# Designing a minibinder for a DUF4315 family protein from Weissella

Target, a Weissella DUF4315 family protein: MVSKKLATRLAKKKTELANAEDRVKVLKEELATLNQQVQLELVKQLQANLKTDDLTEVSNFIAQVDPTQVPADDGGEQDGY

Starting minibinder: SSRERRLRRFIRRAKRNLRRNLRQLERRGGEFMLENLRILHEYAKSVAEGKLLEMGGFSEEDVQRVFDALREVYEEAKRKAEEALRA

All complexes here are computer models, and the binding outcomes drawn from them are predictions, not measurements.

1. What does R12M + G50P do to the binder? It is predicted to bind far worse, and no reliable complex emerges. Binder R12, in helix 1, has no lasting target contact to lose, while G50, in helix 2, only grazes target N35. Proline lacks the backbone hydrogen a helix needs, so it may distort helix 2, though the swaps are not tested separately. The starting design remains the parent sequence, the best so far, on which the next trial builds.

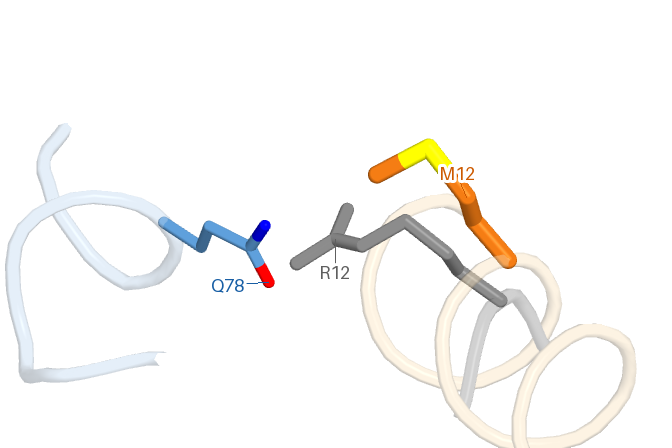
R12M laid onto the parent's pose near target Q78, with the old side chain gray, the new one orange and target residues blue. In every panel, a dashed line is a polar contact in that particular model; the text counts only contacts that most of the models share.

2. How does R28W + Y43T fare? The calculation disfavors it, and it is dropped. In helix 2, binder Y43 lies against target Q39, L42, V43, I62 and V65, a mostly nonpolar patch that the short threonine hardly reaches. In helix 1, R28W trades a salt bridge to target E57 for packing against L50 and F61. Losing either the ring or the charge pair could account for the result.

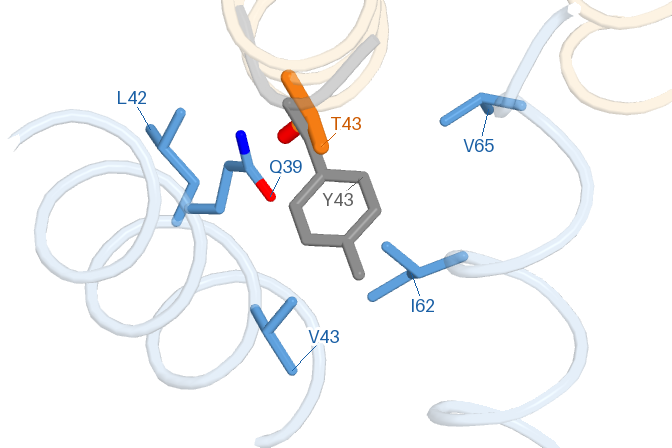
Y43T among target Q39, L42, V43, I62 and V65.

3. What happens with L25I + A44I? The variant is predicted to bind worse, so the parent sequence stays. Binder position 25, in helix 1, meets target F61 with either side chain, and I44, in helix 2, rests on target V65, which alanine only brushes. The extra contact brings no net benefit, perhaps because isoleucine branches close to the backbone and suits a helix less well than leucine or alanine.

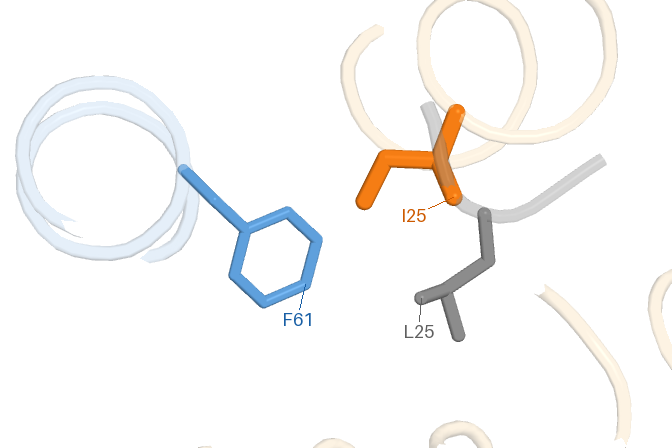
L25I beside target F61.

4. How does L25F compare on its own? Predicted binding is about the same, and the swap is not kept. The ring retains leucine's contact with target F61 and also reaches target L46. There seems to be room for a larger nonpolar side chain here, but little reward for filling it.

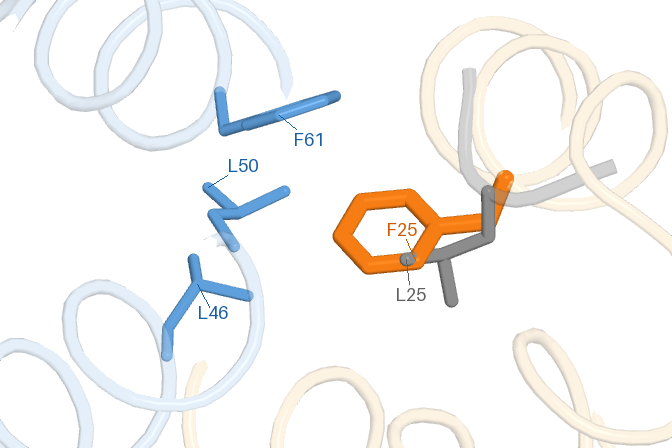
L25F with target L46, L50 and F61.

5. What comes of S46L + V47A in helix 2? The calculation finds little difference, and the parent sequence stands. Binder L46 gives up serine's hydrogen bonds to target Q39 but lies along N35, V38 and Q39. Next door, alanine loses most of valine's packing against target Q39 and V65. A gain and a loss may be canceling.

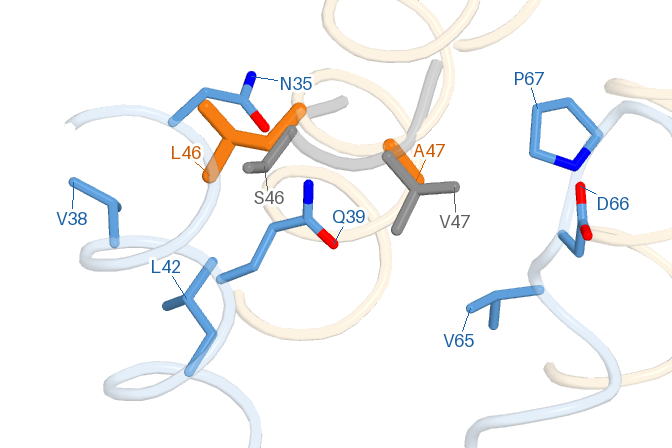
S46L + V47A near target N35, V38, Q39 and V65.

6. What is the effect of R5E? Predicted binding is essentially unchanged, so R5 stays. Neither side chain at this early helix 1 position holds a contact with the target, which probably explains why even reversing the charge matters so little.

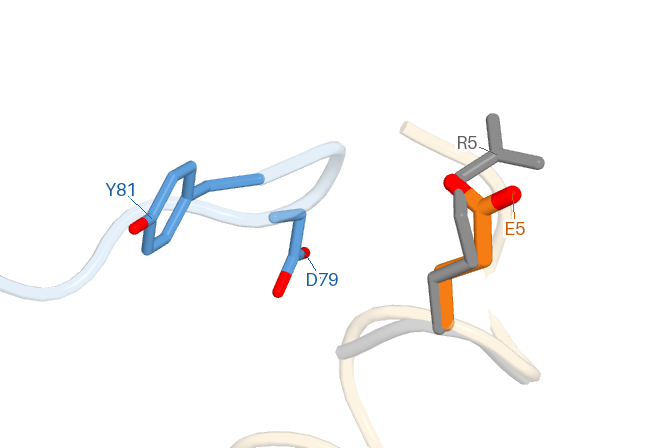
R5E with target D79 and Y81.

7. Where does R9K + S46E leave the binder? It comes out about level in the calculation and is set aside. In helix 1, lysine loses the salt bridge between binder R9 and target D79. Binder E46 hydrogen bonds to target N35, keeps a backbone bond to Q39 and touches V38. Either the D79 bridge matters little or the new contacts offset its loss.

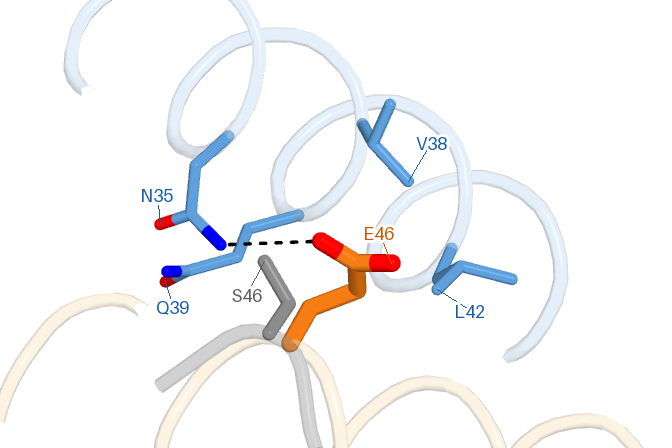
S46E with target N35, V38, Q39 and L42.

8. What follows from R28Q + Y43E? The pair is predicted to bind far worse and is discarded. No dependable bound arrangement is found, so the explanation rests on the parent's contacts. Glutamine cannot reproduce binder R28's salt bridge to target E57, and glutamate would put a charge where binder Y43 covers target L42, V43, I62 and V65. Burying that charge is likely to be costly.

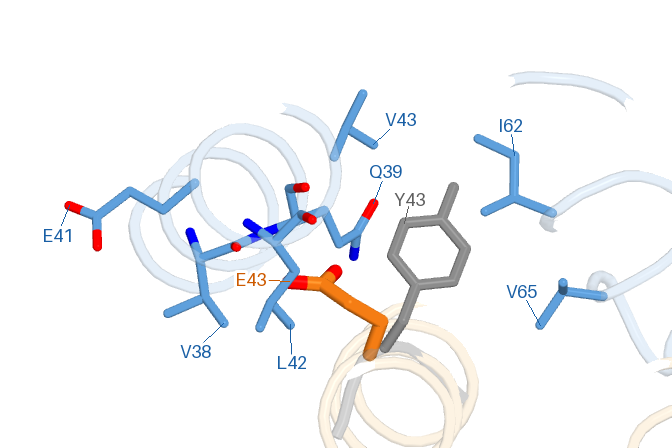
Y43E laid onto the parent's pose near target Q39, L42, V43, I62 and V65.

9. How does the binder respond to F10Y + S46L? It is predicted to bind better, and this variant becomes the parent sequence. Binder L46 again replaces some of serine's hydrogen bonding with packing along target N35, V38 and Q39. In helix 1, Y10 only skims target P67, whereas phenylalanine rests on P67 and T68. Leucine's wider coverage, now with binder V47 intact, is a plausible source of the gain, but neither swap is tested alone.

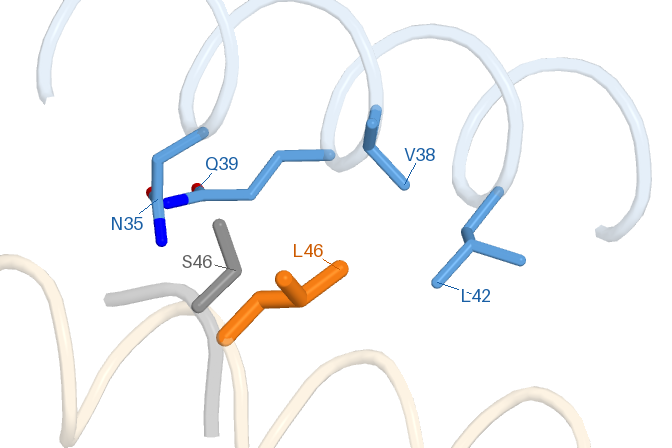
S46L with target N35, V38, Q39 and L42.

10. What does I39M + L53F do in helix 2? The calculation strongly disfavors it, and neither swap is kept. In the parent sequence, binder I39 sits against target L42 and L46, and binder L53 against target K28 and A32. Longer or bulkier side chains may fit these sites poorly, but the variant gives no trustworthy complex in which to check.

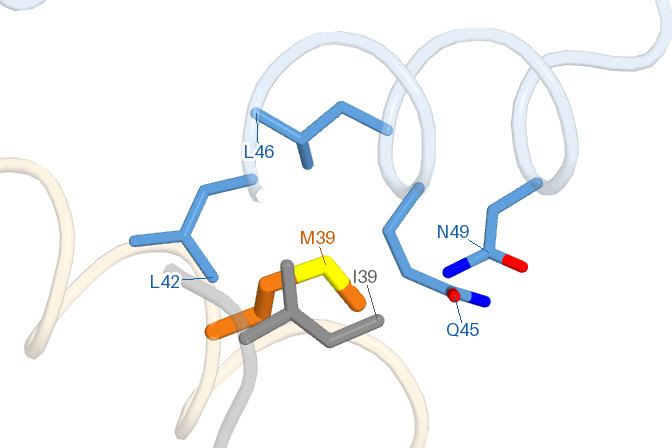
I39M with target L42, Q45, L46 and N49.

11. How does F32H + L70Q turn out? It is favored by the calculation, and both swaps enter the parent sequence. In the binder's loop, histidine keeps phenylalanine's contact with target N49 but leaves L50. The binder shifts, gaining hydrogen bonds from its E35 to target N49 and from its N17 to the backbone of target Q64. Binder position 70, in helix 3, has no stable target contact before or after, yet could influence the shift through the fold.

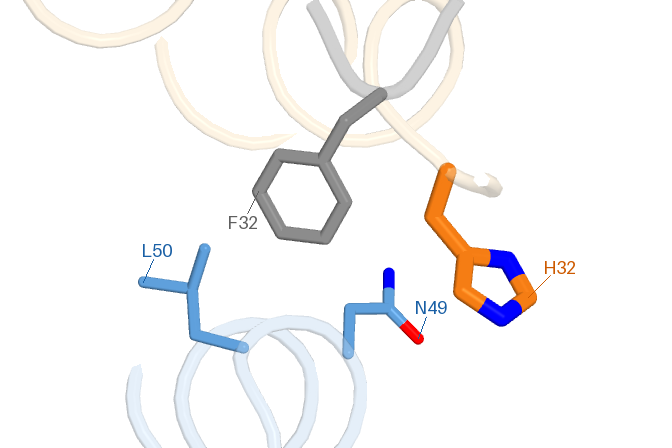
F32H beside target N49 and L50.

12. What does H32E do at the same loop position? The variant is predicted to bind better and becomes the parent sequence. Glutamate still meets target N49 and adds a salt bridge to target K51. Elsewhere, binder R20 gains a hydrogen bond to the backbone of target Q64, while binder E35 loses its bond to N49. This swap is isolated, so the gain belongs to it, probably through pairing opposite charges.

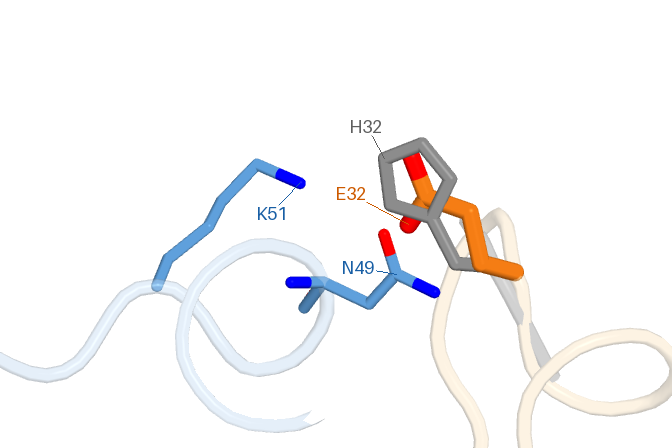
H32E beside target N49 and K51.

13. What results from N36R + A44G in helix 2? Predicted binding is far worse, and the parent sequence is retained. Binder R36 keeps asparagine's hydrogen bond to target N49 and extends its packing from target L46 to N49 and L50. Position 44 stays at the fringe of the interface, while binder Y10 loses target P67 and binder N17 loses its bond to target Q64. The local contacts do not explain so large a drop, although glycine may loosen the helix.

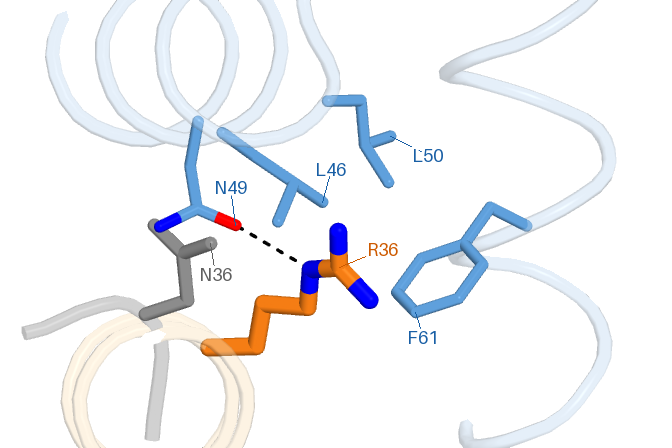
N36R with target L46, N49, L50 and F61.

14. How does N21Q + L46A compare? The calculation has no clear preference, so the parent sequence stays. In helix 1, binder Q21 keeps asparagine's hydrogen bond to the backbone of target F61 and also reaches Q64 and V65. Binder A46 retains a backbone bond to target N35 but sheds leucine's packing. Either glutamine compensates, or bulk at position 46 matters less than trial 9 suggests.

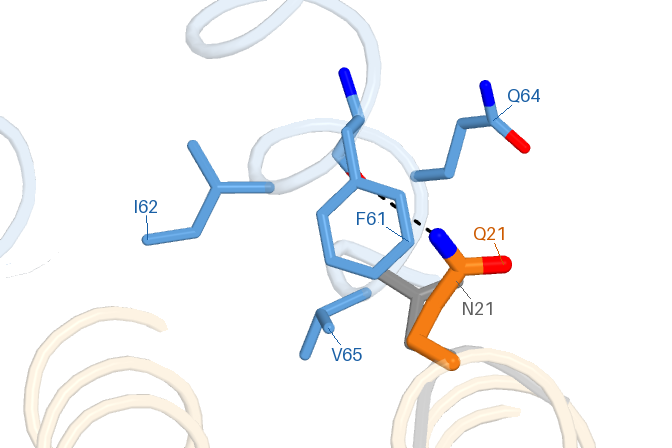
N21Q with target F61, I62, Q64 and V65.

15. What is the effect of R13M + L40M? Predicted binding hardly moves, and the pair is not carried forward. In helix 1, binder M13 settles against target P67, which arginine only grazes. In helix 2, M40 covers target I62 and V65 just as leucine does, so one nonpolar side chain appears to stand in for the other.

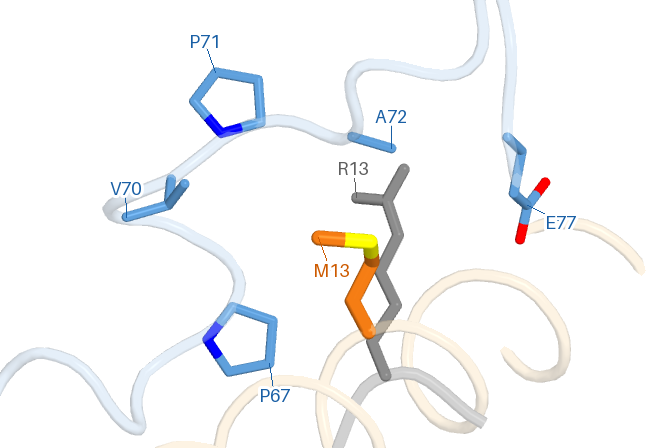
R13M near target P67, V70 and P71.

16. What happens with Y10F + L25V in helix 1? The variant is predicted to bind worse and is dropped. Binder position 10 still meets target P67 and T68, and position 25 still meets target F61. However, binder R20 and N21 lose their hydrogen bonds to the target backbone at Q64 and F61. Valine branches near the backbone, like isoleucine in trial 3, and may alter how the helix sits, though the lost tyrosine hydroxyl could also matter.

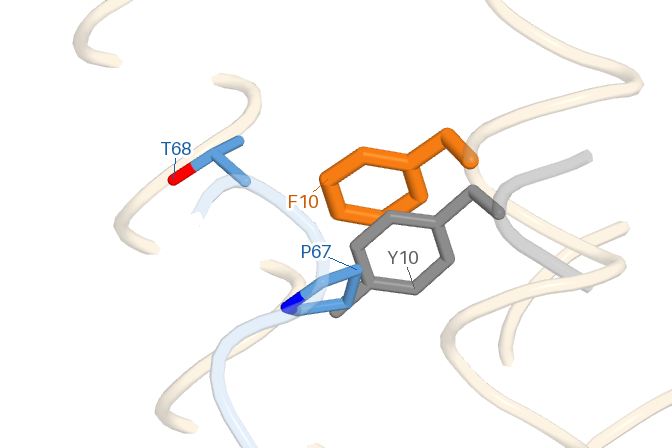
Y10F beside target P67 and T68.

17. How does L46Y + R71E fare? The calculation favors it, and both swaps join the parent sequence. Where leucine lies along target N35, V38 and Q39, binder Y46 spans V38 and L42, with backbone hydrogen bonds to both N35 and Q39. The ring may suit this nonpolar stretch of the target helix. Binder position 71, in helix 3, makes no persistent target contact either way, but its charge reversal could contribute indirectly.

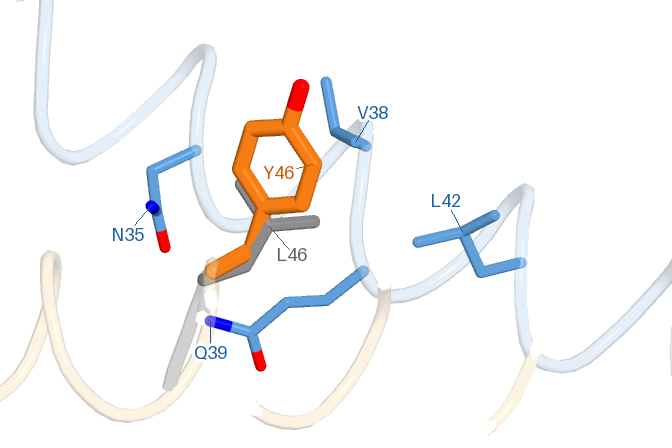
L46Y with target N35, V38, Q39 and L42.

18. What comes of R12I + Q24E in helix 1? It is predicted to bind far worse, leaving the parent sequence in place. Binder position 12 still has no regular partner, and E24 touches target F61 as glutamine does. Hydrogen bonds disappear from binder R20, N21 and R28 to target Q64, A63 and L50, respectively. A negative charge may sit poorly against the aromatic ring or divert the nearby arginines, and isoleucine may also strain the helix.

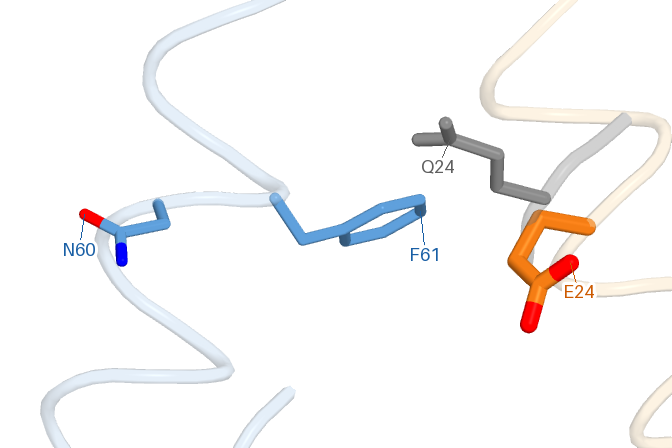
Q24E beside target N60 and F61.

19. Where does A14G + R20K leave the binder? It is disfavored by the calculation and not adopted. Both swaps lie in helix 1: glycine loses most of alanine's contact with target P67, and lysine fails to keep arginine's hydrogen bond to target Q64. The salt bridge between binder R28 and target E57 also goes. These losses, perhaps with a more flexible helix, seem to outweigh a regained bridge from binder E32 to target K51.

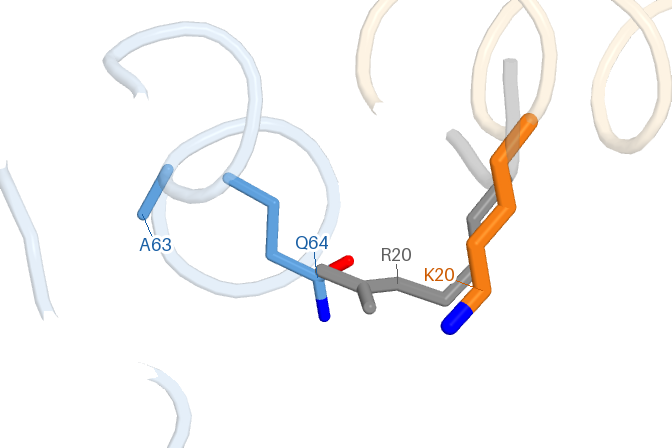
R20K beside target A63 and Q64.

The best design overall comes from trial 17. It differs from the start by F10Y + F32E + S46Y + L70Q + R71E and is predicted to bind far better, with a confidently modeled interface.

Final sequence: SSRERRLRRYIRRAKRNLRRNLRQLERRGGEEMLENLRILHEYAKYVAEGKLLEMGGFSEEDVQRVFDAQEEVYEEAKRKAEEALRA

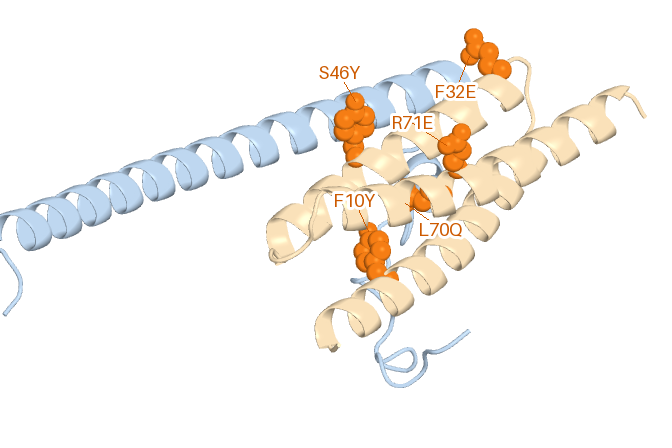
The final complex, with the target pale blue, the binder pale orange and side chains that differ from the start as orange spheres.

The predictions favor a binder that covers the target's nonpolar surface with two helices. On helix 2, that means an aromatic Y43 over target L42, V43, I62 and V65, flanked by nonpolar binder residues I39, L40 and V47, with L53 reaching target K28 and L31. Binder position 46 accepts varied side chains, and the best design has tyrosine there. On helix 1, an aromatic residue at 10 and alanine at 14 meet target P67, while neutral Q24 and leucine or phenylalanine at 25 meet target F61.

Around this core, the favored models use polar side chains: binder N17, R20 and N21 hydrogen bond to target F61, A63 and Q64, binder N36 bonds to target N49, and binder R28 pairs with target E57. Glutamate at binder position 32, near target N49 and K51, is the only gain traced to a single swap, although its salt bridge is absent from the final model.

The predictions argue against a small or charged residue at binder position 43, proline or added glycine in the helices, isoleucine or valine at 25, a charge at 24 or 36, and longer or bulkier side chains at 39 and 53. Each of these cautions comes from paired swaps, so the partner swap may share or carry the cost.